The target is the regulatory protein RecX from Candidatus Shapirobacteria.

Target sequence: MVTKLVNERTDPQLWLDKAYRFLSYRPRSQHEISTYLQRKQASPQIIASVMAKLKRQKLLDDQEFIVWWVDQRARFRPRGKRALRFELRQKGVSGPSVETVLAGLDELKLAKKALKNHARSYRQAGRFLVQRGFGWSVIRPVLEEIFPKG

Starting binder sequence: MEIFELSFRRRFGKHVLKLMEPLLERIAEIASNGDGDNDREEELDKLAKRVEKSFKDYDKRDREEEEE

Predicted starting complex, target first:
């Protein structure tokens, strides 16, 4: 009788297995893991236990998550700092640790990479870069370089 | 760009290795128990294989859209 109850809602190992599955797709922030467990209705005590175990295993590291997120965006879907800051805030990370990573980005180079062969006019390129989260202080120099008929 | 690429691979590889260790230990523990939590063992084995596939997929192609 007791074995079945332990294996359902109060067994920290079952919840830890769920967290491992969630992590199997990509690194996650601490906020993402805790929110995931809350949505699965884990108790606060279970969540604390799982988070502590994952931290000891070095599977929770928000600094490494921020760097990973920014790296994969720059590689596959270049975005401006404003969009990246917003995305990371939605993942529960913000403040100096995010700003330190963003400060290492060359936004002009990212904006040029994002454009590639996607735009044929000044207006089309400008709108595209706005949609990708670049600010006009970055967009204007890029557009003037590519479309110099000012 | 090459430095960014190398750093990305090292970080994701470290993530995969850290995840594989507890999963493999968990599977071995269930198997040595002999008490047949076969559904759990099979699920954990599938998860370990998915993590390995995720590493290969990340090494070769773009996957970030589907991980939200």
């Amino acid at each position: 009788m007791v074995t079945k109850l332990v294996n359902e809602r109060t067994d920290p190992q079952l919840w830890l297995d769920k967290a491992y599955r969630f992590l199997s797709y990509r690194p996650r922030s601490q906020h993402e893991i805790s929110t995931y467990l809350q949505r699965k209705q884990a108790s606060p005590q279970i969540i604390a236990s799982v988070m502590a175990k994952l931290k000891r295993q070095k599977l929770l590291d928000d600094q490494e998550f921020i760097v990973w997120w920014v790296d994969q965006r720059a590689r596959f879907r270049p975005r401006g700092k404003r969009a990246l800051r917003f995305e990371l805030r939605q993942k529960g990370v913000s403040g100096p640790s995010v700003e330190t990573v963003l400060a290492g980005l060359d936004e002009l180079k990212l904006a040029k990479k994002a454009l590639k062969n996607h735009a044929r006019s000044y207006r089309q390129a400008g709108r595209f870069l706005v949609q990708r989260g670049f600010g006009w202080s970055v967009i204007r120099p890029v557009l003037e370089e590519i479309f110099p008929k000012g | 760009m090459e430095i960014f690429e190398l750093s990305f691979r090292r970080r994701f590889g470290k993530h995969v290795l850290k995840l594989m260790e507890p999963l493999l230990e968990r599977i071995a523990e269930i198997a040595s128990n002999g008490d047949g939590d076969n559904d759990r063992e099979e699920e954990l084995d599938k998860l370990a294989k998915r993590v390995e596939k995720s590493f290969k997929d990340y090494d070769k192609r773009d996957r970030e859209e589907e991980e939200e």

All structures and outcomes described here were predicted by a model, and none was checked in the laboratory.

The first trial swapped P22->A in the binder's first helix, and the design ranked better. The starting binder could not be placed on the target with confidence, whereas the new one docked with A22 against the target's Y20. Proline lacks the backbone NH that a helix needs for hydrogen bonding, so alanine probably restored a more regular helix. This design became the reference, the running best on which later swaps were made and judged.

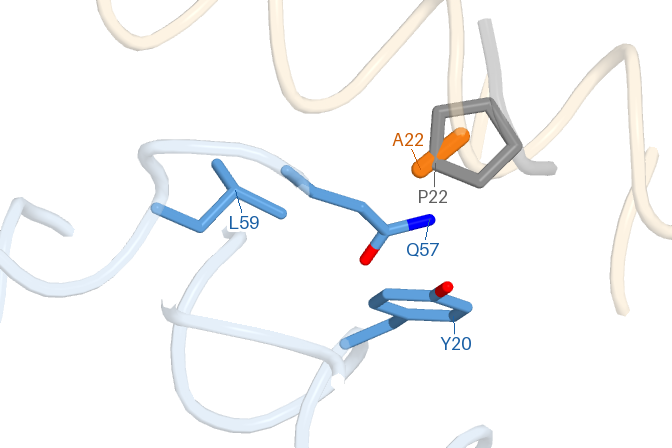
P22->A near the target's Y20, Q57 and L59, with the old side chain in gray, the new one in orange and target residues in blue. Dashes in these pictures mark polar contacts in a single prediction; the description keeps to bonds found in a majority of the models.

The second trial, F8->D in the first helix, left the ranking essentially unchanged and was not kept. The phenylalanine had rested on the target's D71, Q72, R75 and F76. Aspartate gave up F76 and made hydrogen bonds with W68 and D71, the latter involving backbone, but also brought a negative charge close to that of D71. These gains and costs may have cancelled.

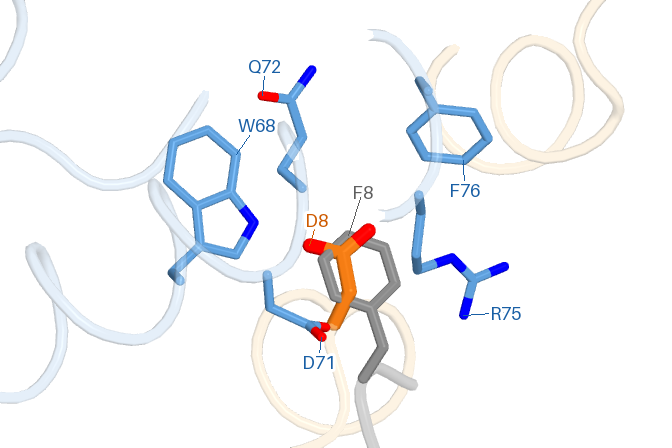
F8->D with the target's W68, D71, Q72, R75 and F76.

In a binder loop, D35->E was predicted to be harmless. The aspartate had only grazed the target's V2, and glutamate found no lasting partner, so the position seemed peripheral.

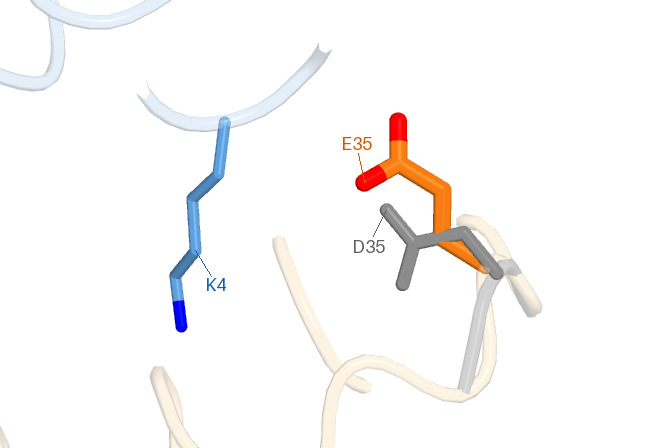
D35->E near the target's K4.

Next came F4->N, near the start of the first helix, with no real effect on the modelled interface. The ring had lain against the target's D71, G104 and L105, while asparagine held no stable contact. Elsewhere, binder E5 met the target's R75, and binder R26 lost its hydrogen bond to the target's Q13. The ring's contacts appeared dispensable.

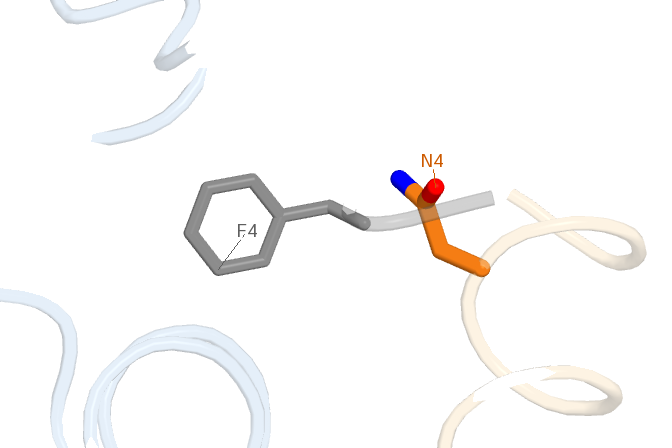
F4->N, with the old binder overlaid on the new pose and no target residue near enough to draw.

At the same position, F4->L ranked about level with the reference. Leucine kept the hydrophobic character but only brushed the target's D71, no longer reaching G104 or L105.

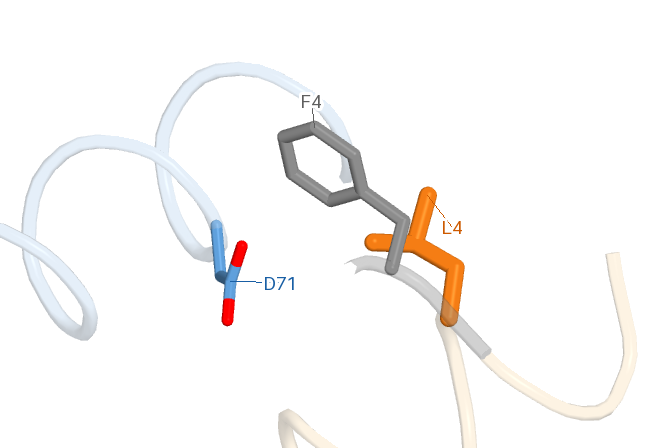
F4->L beside the target's D71, with the old binder overlaid on the new pose.

The charge reversal E65->R, in the binder's tail, was predicted to be neutral. Glutamate had scarcely reached the target's R75. Arginine lay against that residue and hydrogen-bonded to its backbone, but sat near the target's positively charged K113, which may have offset the gain.

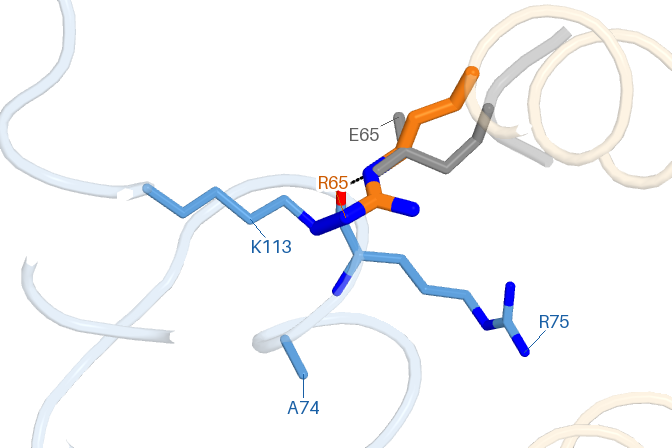
E65->R with the target's A74, R75 and K113.

With I3->D in the first helix, the modelled interface neither improved nor deteriorated. Neither side chain engaged the target consistently. New contacts appeared elsewhere, including a hydrogen bond from binder S7 to the target's D71, without lifting the ranking.

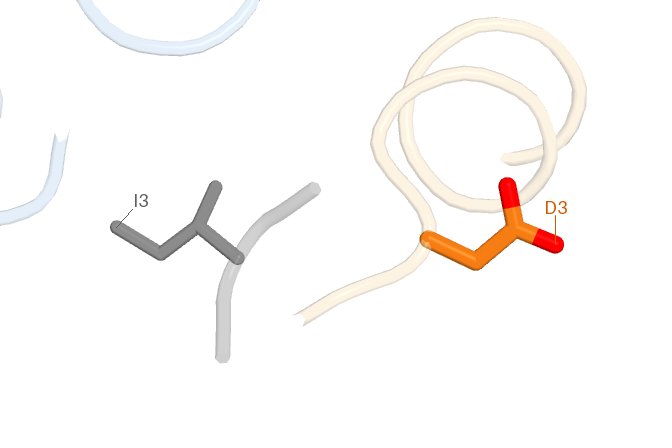
I3->D, with the old binder overlaid on the new pose and no target residue within drawing range.

The swap F4->V was predicted to be harmless. Valine lost the ring's contacts with the target's D71, G104 and L105 and formed no durable ones of its own. Together with asparagine and leucine, it suggested that this position contributed little.

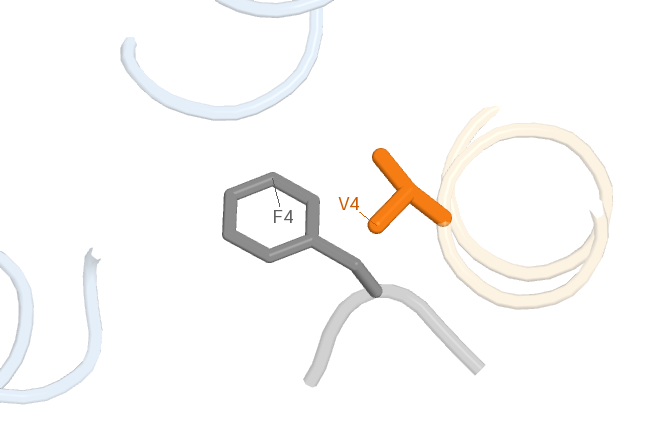
F4->V, with the old binder overlaid on the new pose and no target residue close enough to show.

Back in the tail, E65->A made no appreciable difference to predicted binding. Alanine traded a faint contact with the target's R75 for one with F76. Negative, positive and uncharged side chains had now all fared alike here.

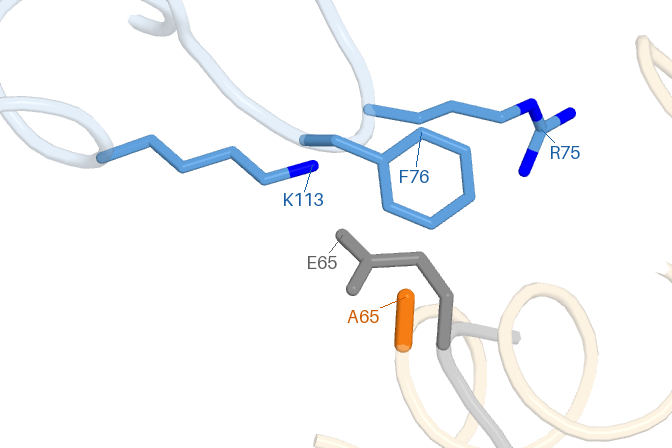
E65->A with the target's R75, F76 and K113.

When A22->Y was tried, the modelled interface deteriorated. Alanine had sat against the target's Y20, but with tyrosine the binder no longer had a reliable placement. A bulky ring probably could not fit where the helix came so close to the target. Together with the proline result, this pointed to a need for a small, helix-friendly residue, and A22 stayed.

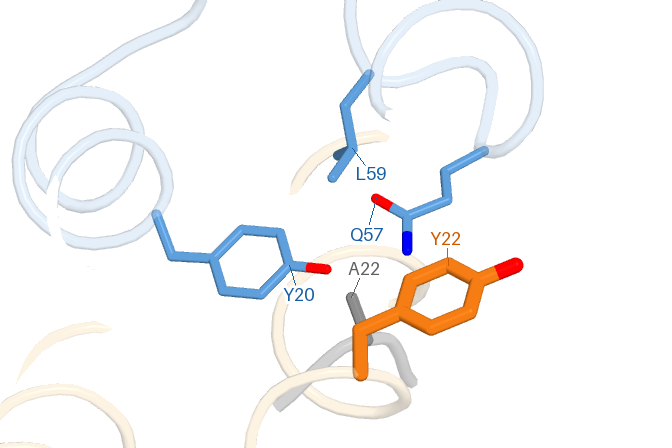
A22->Y with the target's Y20, Q57 and L59.

In the second helix, L44->F was predicted to be harmful. Leucine had touched the target's D17, and the phenylalanine variant could not be docked confidently. The rigid ring may have crowded the target or the binder's other helix, though there were no dependable contacts to confirm either explanation.

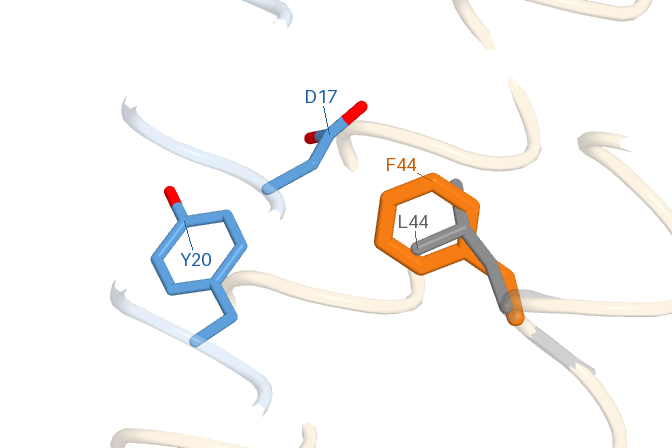
L44->F with the target's D17 and Y20.

The I3->Y trial ranked much the same as the reference. Tyrosine, like isoleucine and aspartate before it, made no persistent contact with the target, so size and charge seemed to matter little here.

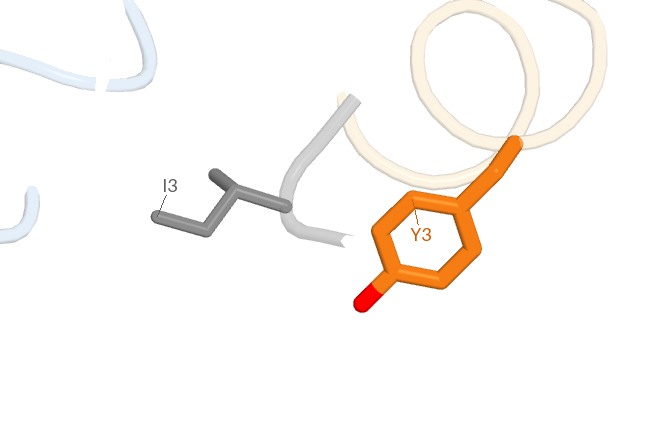
I3->Y, with the old binder overlaid on the new pose and no target residue nearby to draw.

For D62->E, in the tail, the prediction was neutral. Aspartate had leaned on the target's R75 and formed a salt bridge with it. The longer glutamate lost the close fit but kept the bridge, suggesting that either acid could serve. The reference still carried only P22->A.

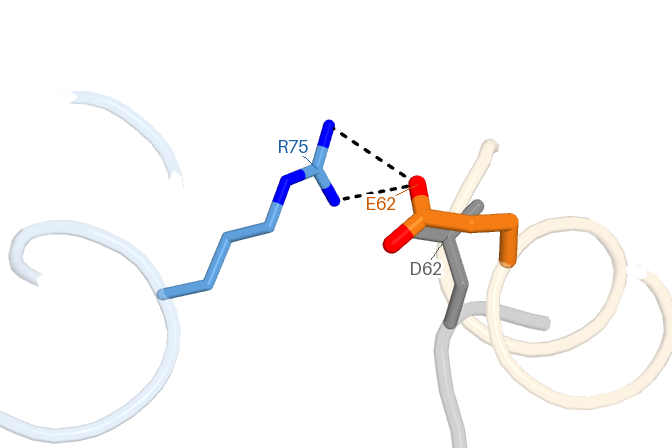
D62->E with the target's R75.

The swap L47->I, in the second helix, was predicted to boost binding greatly. Both isomers lay against the target's Y20 and R21, and the contacts that changed were nearby. Binder R50 settled onto the target's S24 and was no longer close to the like-charged R21, while binder S54 gained a hydrogen bond to the S24 backbone. Binder E5 also reached the target's R75, and binder L44 lost touch with D17. Isoleucine branches closer to the backbone than leucine, and that shape may have let the helix seat more favorably. The reference now carried I47 as well as A22.

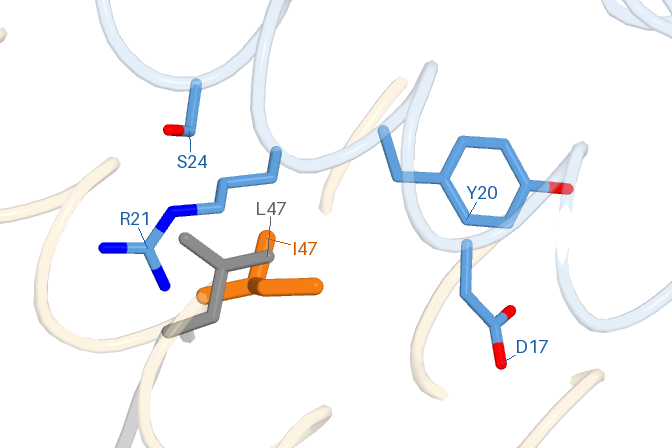
L47->I with the target's D17, Y20, R21 and S24.

The design with R26->K, in the first helix, ranked worse. Arginine had rested on the target's Q13, hydrogen-bonded to it and formed a salt bridge with D17. Of these, lysine kept only the hydrogen bond. Arginine's longer reach and broad guanidinium group probably let it serve both partners at once. The salt bridge was the likely loss that mattered, since the Q13 hydrogen bond had vanished in earlier trials without penalty. R26 was retained.

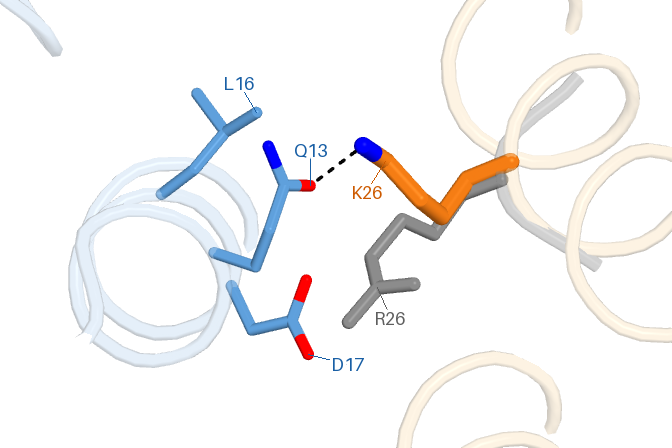
R26->K with the target's Q13, L16 and D17.

The modelled interface improved with F8->S. In this reference, the phenylalanine had contacted the target's W68, D71, Q72, R75 and F76, whereas serine touched only D71 and Q72. Further along the helix, however, binder R11 gained a salt bridge with the target's E64, and binder F12 reached the target's R26. Removing the ring may have let these neighbors settle in. Aspartate was also small but had brought no benefit, perhaps because of its charge beside D71, although it was tried on an earlier reference. S8 was carried forward.

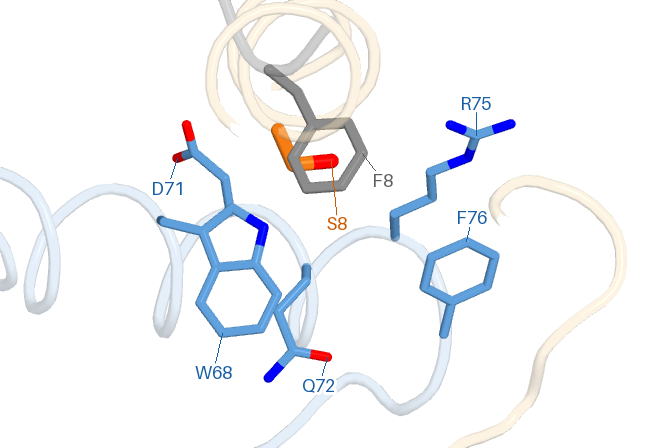
F8->S with the target's W68, D71, Q72, R75 and F76.

The swap I47->F was predicted to diminish binding sharply. Phenylalanine kept the contacts with the target's Y20 and R21 and extended to S24. Meanwhile, binder R50 lost S24 and again lay near the positive R21, and binder F12 and L19 parted from the target's W68 and L23, respectively. The ring probably acted as a wedge, disturbing both helices. Since leucine had also trailed isoleucine, shape appeared to count for more than hydrophobic bulk.

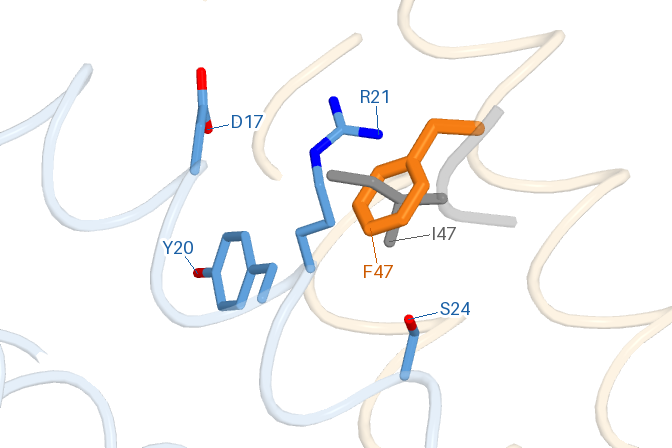
I47->F with the target's D17, Y20, R21 and S24.

The best design overall combined P22->A, L47->I and F8->S. It ranked far better than the start and had a confidently predicted interface.

Final binder sequence: MEIFELSSRRRFGKHVLKLMEALLERIAEIASNGDGDNDREEELDKIAKRVEKSFKDYDKRDREEEEE

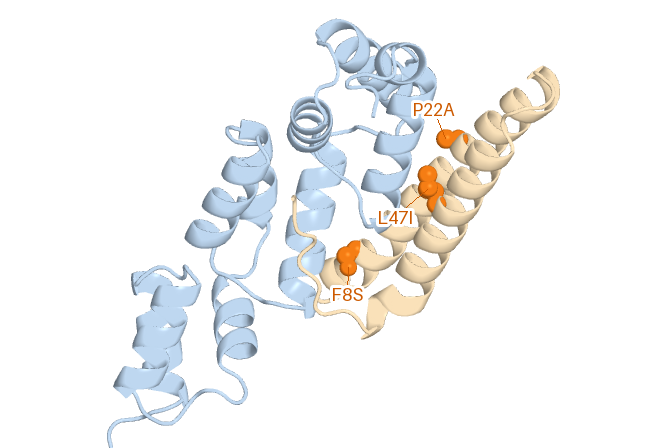
The final complex, with the target in pale blue, the binder in pale orange and the side chains that differ from the start as orange spheres.

The predictions favor a close, uncrowded fit along the target helix bearing D17, Y20, R21 and S24. On the binder, that meant a small, helix-friendly residue at 22, isoleucine at 47, leucine over phenylalanine at 44, and arginine at 26 to pair with the target's D17. Near the target's D71 and Q72, they favor a small, uncharged residue such as serine at binder position 8.

Other contacts supported the final model but were never varied directly. Binder L19 and L23 flanked the target's Y20, and binder F12 lay against the target's R26, P27 and W68. Salt bridges joined binder R11 to the target's E64 and D71, binder R40 to D17, and binder E43 to R21. Acidic residues near the binder's end paired with the target's R75 and R77.

Binder positions 3, 4, 35 and 65 tolerated every swap tried, and 62 accepted either acid. The predictions argue against proline at 22, aromatic rings at 22, 44 or 47, and lysine in place of arginine at 26.